The surface this binder covers is mostly helical, a patch of hydrophobic side chains bordered by charged ones. It belongs to a general stress protein 17M-like domain-containing protein from Bacillaceae.

Target sequence: MALQNHPFISADAFVMNKSDVITAVKAYLKHEGYETGSAGEIEGVDLTAANEYHTLFIAAQGNISELEDDLASGNKDDFCKQFVDLLSSHEKNPAKTLVLANPDTPLNRKKTEKIKQALDDLRIVRFWVKEDGSIEWD

Starting 68-residue minibinder: SPSGFNYLTRREKRVIVRNLLREFRHLARTDPGRAGRYAREVRALQEEGIELTDEELLEFARIVVAAQ

Here is the predicted structure of the unmutated complex.
């Protein structure tokens, strides 16, 4: 009988790579009436979306690395990097709504909770991607 | 760097970050609207292996709010 992994250390309920997160967000936004576009050369932004009222710049992160060399770094401090990268685009694009998109797991929720007030003050929207690809946001 | 060449302690890394955040707080007051520049400088530190703690990240986010 193998020992159980510690639920508080290793318990992501599911895993998604960055491409899966982007696909889910794109599908959700298209369903909500947004025109989605590529980020082009906008540093720190993976996806753009716009409708009559809003233009969104979206930084997406998975909770599993697509690259073998990045497995440890992908799991370590990816949120800090995602946040800093998204903010780096802000000076050039100050009128856009910034979005952080991540898999909806307890670990990711815990990371954002630590800076939730600052995210709210900066009006940075959070997209939470469920295992089935549906989106909850706050 | 190789393990035998551990040039910076954890304490020294914290001092570097604290000094940078102090500079950003000053610049946020005297040259506002430059938050993206500050983010790029933090990113450069991260690439050198100097990562922000959760507390430092919160302080950085507050500086960005103040620079808006």
């Amino acid at each position: 009988m193998a020992l159980q992994n510690h639920p508080f250390i290793s318990a992501d309920a599911f895993v998604m790579n960055k491409s899966d997160v982007i696909t889910a967000v794109k599908a959700y936004l298209k369903h909500e009436g947004y025109e989605t576009g590529s980020a082009g050369e906008i540093e720190g932004v993976d996806l753009t979306a716009a409708n009559e009222y809003h233009t969104l710049f979206i930084a997406a992160q998975g909770n599993i690395s697509e690259l073998e060399d990045d497995l440890a770094s992908g799991n370590k401090d990816d949120f800090c990097k995602q946040f800093v990268d998204l903010l780096s685009s802000h000076e050039k694009n100050p009128a856009k709504t910034l979005v952080l998109a991540n898999p909806d797991t307890p670990l990711n929720r815990k990371k954002t909770e630590k800076i939730k007030q600052a995210l709210d003050d900066l009006r940075i929207v959070r997209f939470w991607v469920k295992e089935d690809g549906s989106i909850e946001w706050d | 760097s190789p393990s035998g060449f551990n040039y910076l302690t954890r304490r020294e890394k914290r001092v570097i970050v604290r000094n940078l955040l102090r500079e950003f707080r000053h610049l946020a007051r005297t040259d506002p609207g430059r938050a993206g520049r500050y983010a790029r400088e933090v990113r450069a530190l991260q690439e050198e292996g100097i990562e922000l703690t959760d507390e430092e990240l919160l302080e950085f986010a507050r500086i960005v709010v103040a620079a808006q």

Every structure and binding effect here comes from computation, and none from measurement. Each variant is compared with the parent, the best design so far, which stays in place unless a variant beats it.

Binder Val65, in helix 3, packs against target Asp121 and Leu122. Is V65N likely to make the binder stickier?

Prediction: No, likely far less sticky. The variant has no reliable docked position. A polar amide is probably a poor partner for the leucine.

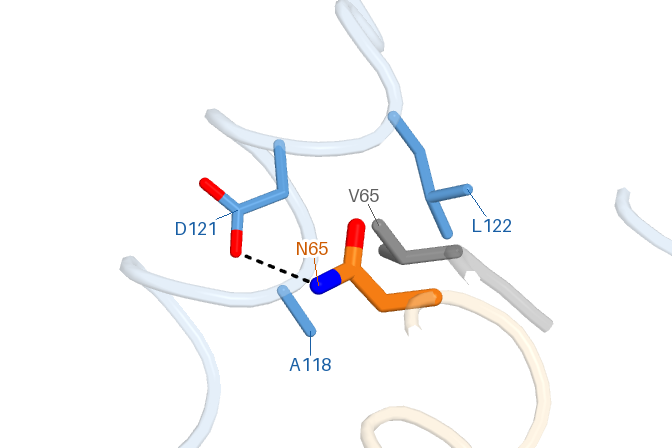
V65N near target Ala118, Asp121 and Leu122, with the old side chain gray, the new one orange and the target blue. In every panel, a dashed line is a polar contact in that particular model; only those that persist from model to model count as bonds in the text.

Binder Glu51, in a loop, lies against target Asp77, two negative charges side by side. Can E51D out-bind the parent?

Prediction: Yes, by a wide margin, and it becomes the parent. Asp51 only grazes target Cys80. The shorter side chain plausibly withdraws its charge from Asp77.

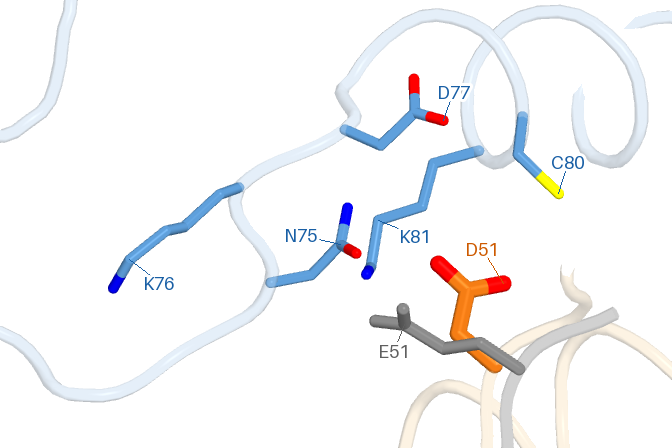
E51D near target Asp77, Cys80 and Lys81.

Would D51N, which neutralizes that aspartate at the edge of target Cys80, be expected to mature affinity?

Prediction: No, it erodes affinity. Asn51 brushes target Asp77, and binder Arg40 loses its hydrogen bond to the backbone of target Ser88. Avoiding repulsion cannot be the whole story, so the short carboxylate may be useful in itself.

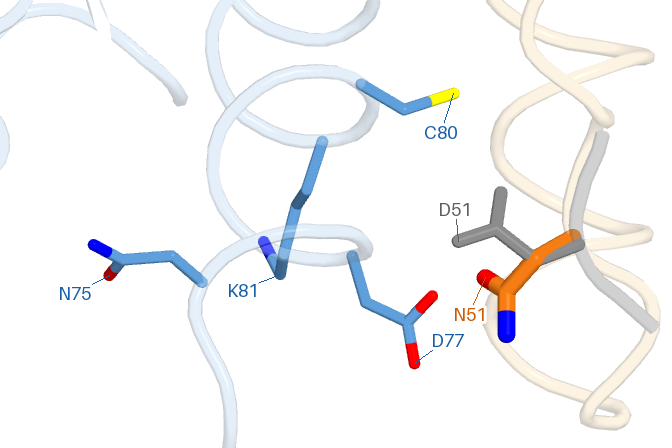
D51N near target Asp77, Cys80 and Lys81.

Binder Ala66, in helix 3, has no lasting contact with the target. Would A66E hurt binding?

Prediction: No, likely no real effect. The glutamate also stays clear, presumably leaving its charge in water.

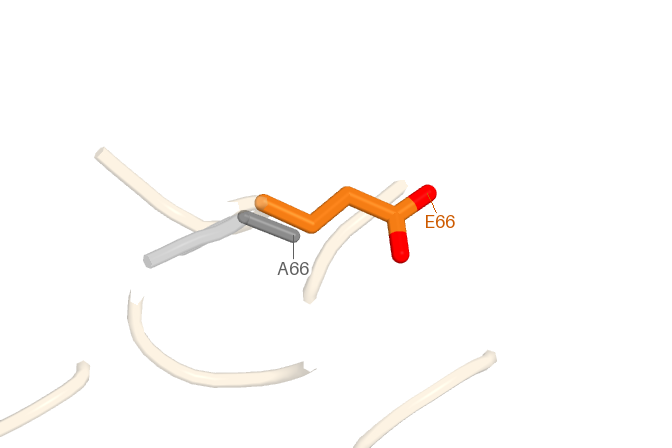
A66E, with no target residue close enough to draw.

Binder Gly4 sits in a loop away from the interface. Is G4I likely to make the binder stickier?

Prediction: No, likely unchanged. The isoleucine finds no target surface to bury itself against.

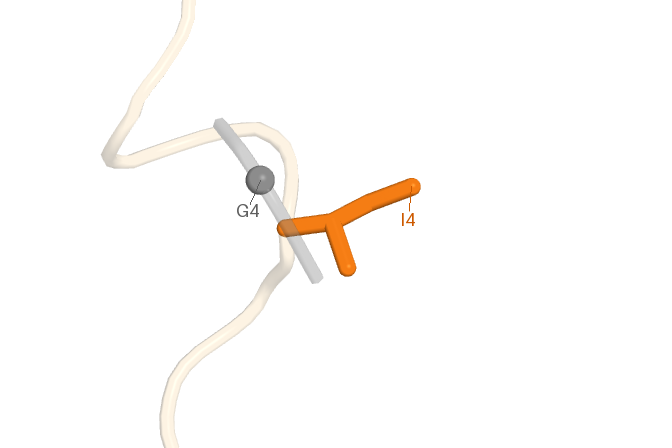
G4I, with no target residue within drawing range.

In helix 3, binder Phe60 rests on target Phe83, while Arg62 has no regular partner. Can F60L/R62E out-bind the parent?

Prediction: No, it falls far short. Leu60 merely skims target Val84, Glu62 stays out of contact, and binder Arg40 loses its hold on target Ser88. Lost aromatic packing is a likely cause, though the two mutations cannot be separated.

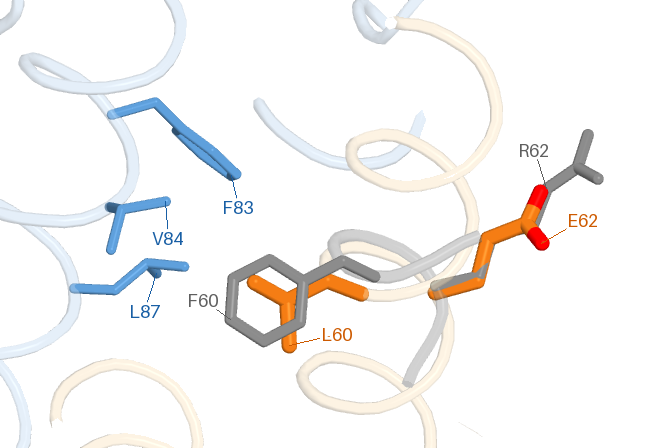
F60L/R62E, with target Phe83, Val84 and Leu87.

Binder Ala35, in helix 2, makes no consistent contact, and Asp51 grazes target Cys80. Would A35N/D51Q be expected to mature affinity?

Prediction: No, it erodes affinity severely. Asn35 just reaches target Glu91, and Gln51 loses touch. Binder Phe60 also leaves target Phe83, and the Arg40 hydrogen bond goes. This fits a preference for aspartate at 51, but Asn35 may share the blame.

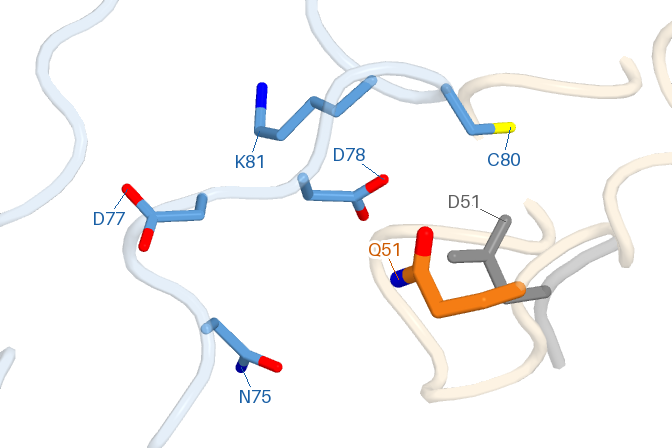
D51Q near target Asp77, Cys80 and Lys81.

Binder Leu58, in helix 3, packs against target Ile115. Would L58M hurt binding?

Prediction: Yes, it should hurt. Met58 touches both Ile115 and Lys114 of the target, so the contacts do not explain the loss. The longer, more flexible chain may be awkward to accommodate.

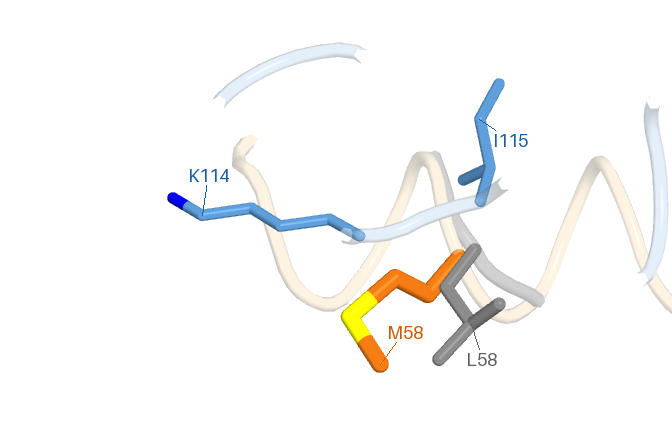
L58M beside target Lys114 and Ile115.

Binder Gly33, in a loop, lightly touches target Glu91, and Gly36, in helix 2, skims target Leu87, Ser88 and Glu91. Is G33P/G36A likely to make the binder stickier?

Prediction: No, likely far less sticky. No dependable binding arrangement emerges. Proline could constrain the loop, or alanine's methyl could crowd a close approach, and either might be responsible.

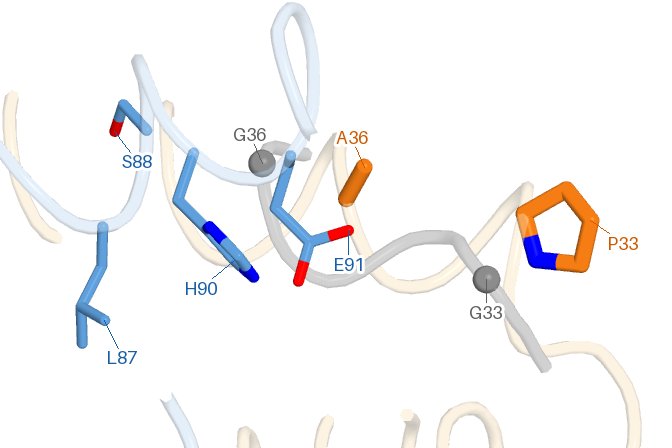
G33P/G36A near target Leu87, Ser88, His90 and Glu91.

Binder Arg34, in the same loop, now only brushes target Glu91, while Leu57, in helix 3, nestles against target Phe79, Cys80 and Phe83. Can R34K/L57E out-bind the parent?

Prediction: No, it falls far short, with no trustworthy placement on the target. Burying a carboxylate among those nonpolar side chains is probably costly.

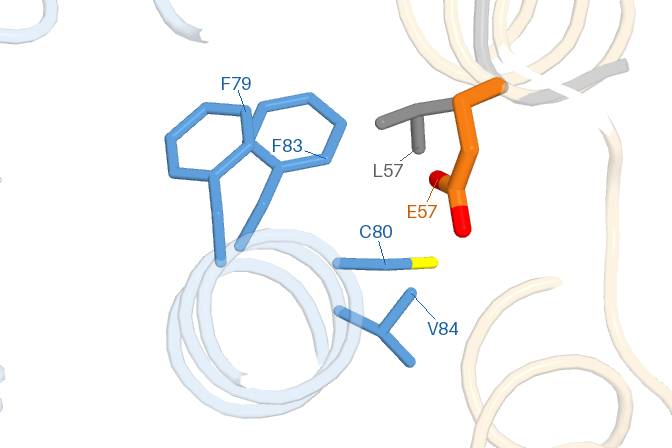
L57E, overlaid on the parent's pose, with target Phe79, Cys80, Phe83 and Val84.

Would R34K alone, changing just that light contact with target Glu91, be expected to mature affinity?

Prediction: No, affinity stays flat. Lys34 keeps both the charge and the glancing contact. That points to L57E as the damaging half of the previous pair.

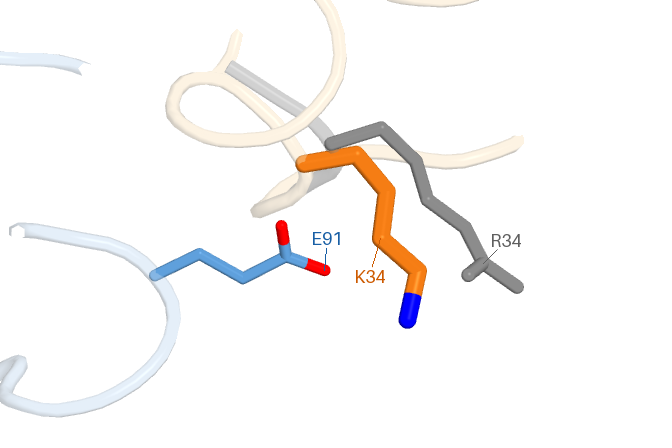
R34K beside target Glu91.

Binder Arg40, in helix 2, packs on target Ser88, hydrogen-bonds to its backbone and forms a salt bridge with target Glu91. Would R40N hurt binding?

Prediction: No, likely no real effect. Asn40 hydrogen-bonds to Ser88 but gives up the salt bridge, which therefore seems dispensable, perhaps because water competes for it.

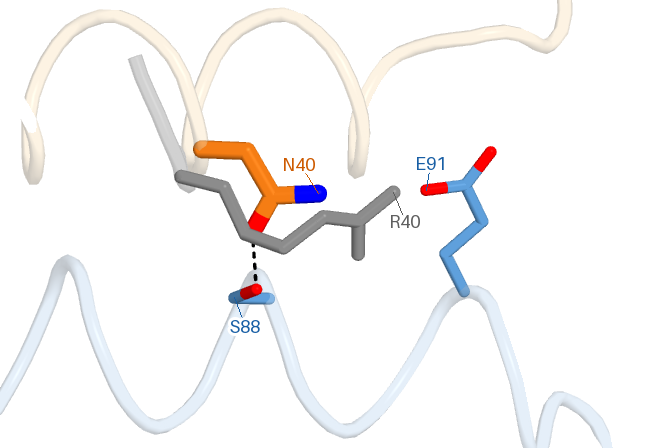
R40N beside target Ser88 and Glu91.

Return to binder Leu58, lying against target Ile115. Is L58A likely to make the binder stickier?

Prediction: No, likely unchanged. Ala58 makes only faint contact with target Lys114 and Ile115. With alanine tolerated and methionine penalized, this position seems to gain little from bulk.

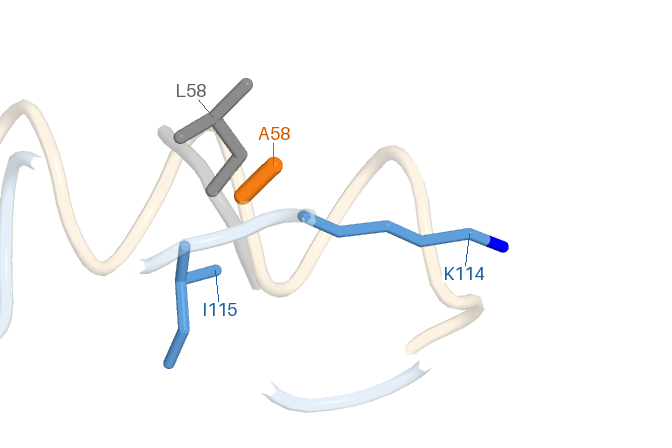
L58A beside target Lys114 and Ile115.

Binder Leu52, in the loop before helix 3, has marginal contact with target Cys80. Can L52Q out-bind the parent?

Prediction: No, it falls far short, and its position on the target becomes uncertain. So light a contact hardly explains this. The leucine may also support the binder's own fold.

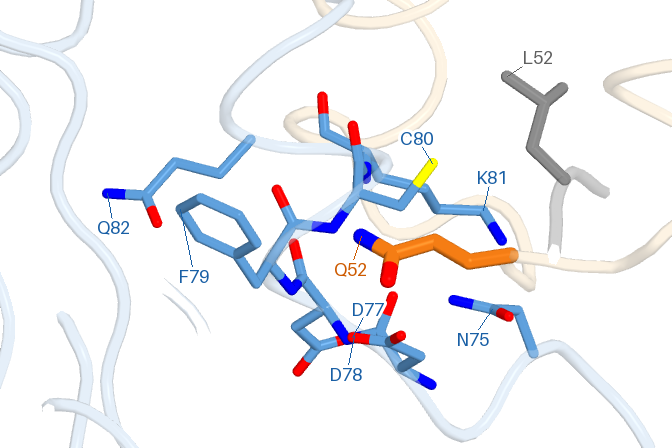
L52Q, overlaid on the parent's pose, near target Phe79, Cys80 and Lys81.

Binder Val64, in helix 3, packs against target Leu87 and Leu122. Would V64A be expected to mature affinity?

Prediction: Yes, it matures affinity, and the variant becomes the parent. Ala64 keeps only Leu122, while binder Arg43 gains a hydrogen bond to target Ser88, as it also does in the neutral A66E and R34K variants. More likely, the smaller residue eases a tight fit or steadies the helix.

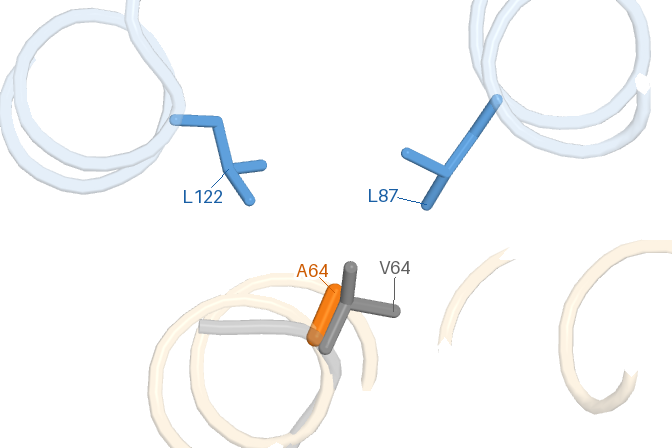
V64A beside target Leu87 and Leu122.

In this parent, binder Arg34 has no persistent contact, and Gln46, in helix 2, lies on target Val84. Would R34N/Q46M hurt binding?

Prediction: No, it should help greatly, and both mutations are carried forward. Asn34 stays out of contact, while Met46 spreads across target Cys80, Lys81 and Val84. Binder Leu52 settles onto Cys80, and Arg37 and Arg40 pack on target Glu91, although Arg40 leaves Ser88. Methionine's broader nonpolar contact is the plausible cause, but neither mutation is tested alone.

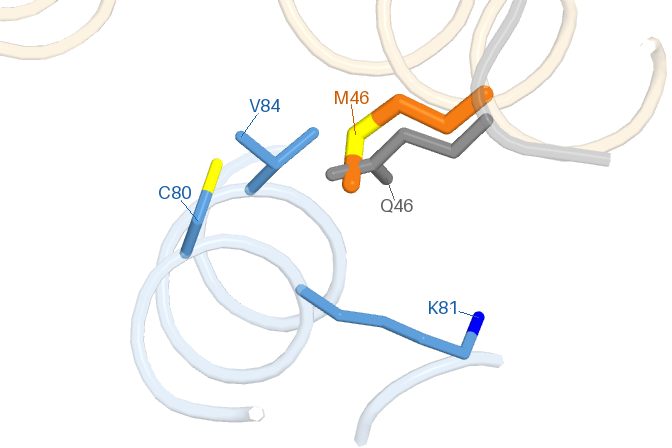
Q46M beside target Cys80, Lys81 and Val84.

Binder Arg43, in helix 2, lies against target Asp85 and forms a salt bridge with the target's own Glu43. Is R43E likely to make the binder stickier?

Prediction: No, likely far less sticky. The new glutamate hydrogen-bonds to target Ser88 but faces both acidic residues, and binder Arg37 loses its packing on target Glu91. Attraction has probably turned into repulsion.

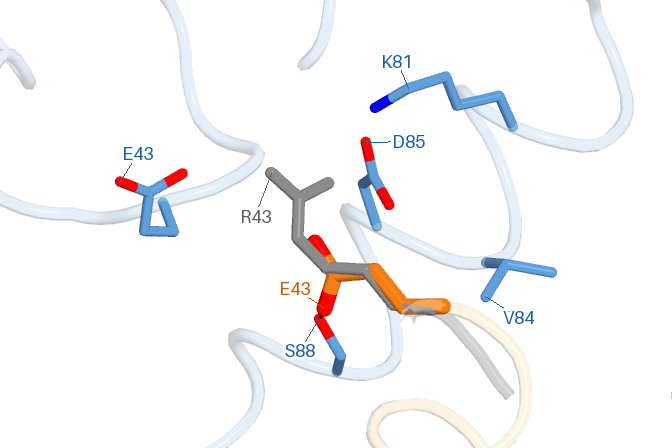
Binder R43E near target Glu43, Asp85 and Ser88.

The best design overall is E51D/V64A/R34N/Q46M, predicted to bind far better than the start, with a confidently modelled interface.

Final sequence: SPSGFNYLTRREKRVIVRNLLREFRHLARTDPGNAGRYAREVRALMEEGIDLTDEELLEFARIAVAAQ

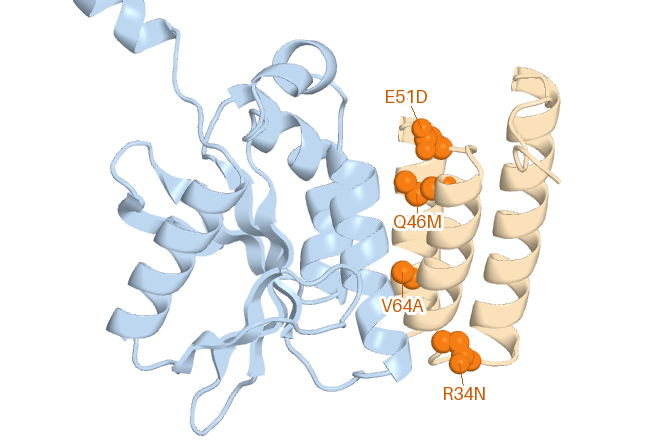
The final complex, with the target pale blue, the binder pale orange and side chains that differ from the start as orange spheres.

What does this target want from a binder? The predictions favor nonpolar cover for its hydrophobic patch: binder Leu57 on target Phe79, Cys80 and Phe83, Val65 on Leu122, and Leu52 beside Cys80. Phe60 on target Phe83 and Met46 across Cys80, Lys81 and Val84 also appear valuable, though their evidence comes from paired mutations. Small side chains have a place too, with alanine preferred to valine at binder position 64 and sufficient at 58.

Around the rim, the predictions favor a positive charge at binder position 43, facing target Glu43 and Asp85, and a short aspartate at 51, near target Asp77. Binder positions 4, 34, 40 and 66 tolerate the changes tried. The things to avoid are polar or charged replacements at 52, 57 and 65, methionine at 58, replacing Gly33 and Gly36 together with proline and alanine, and glutamates that reach toward the target's acidic residues.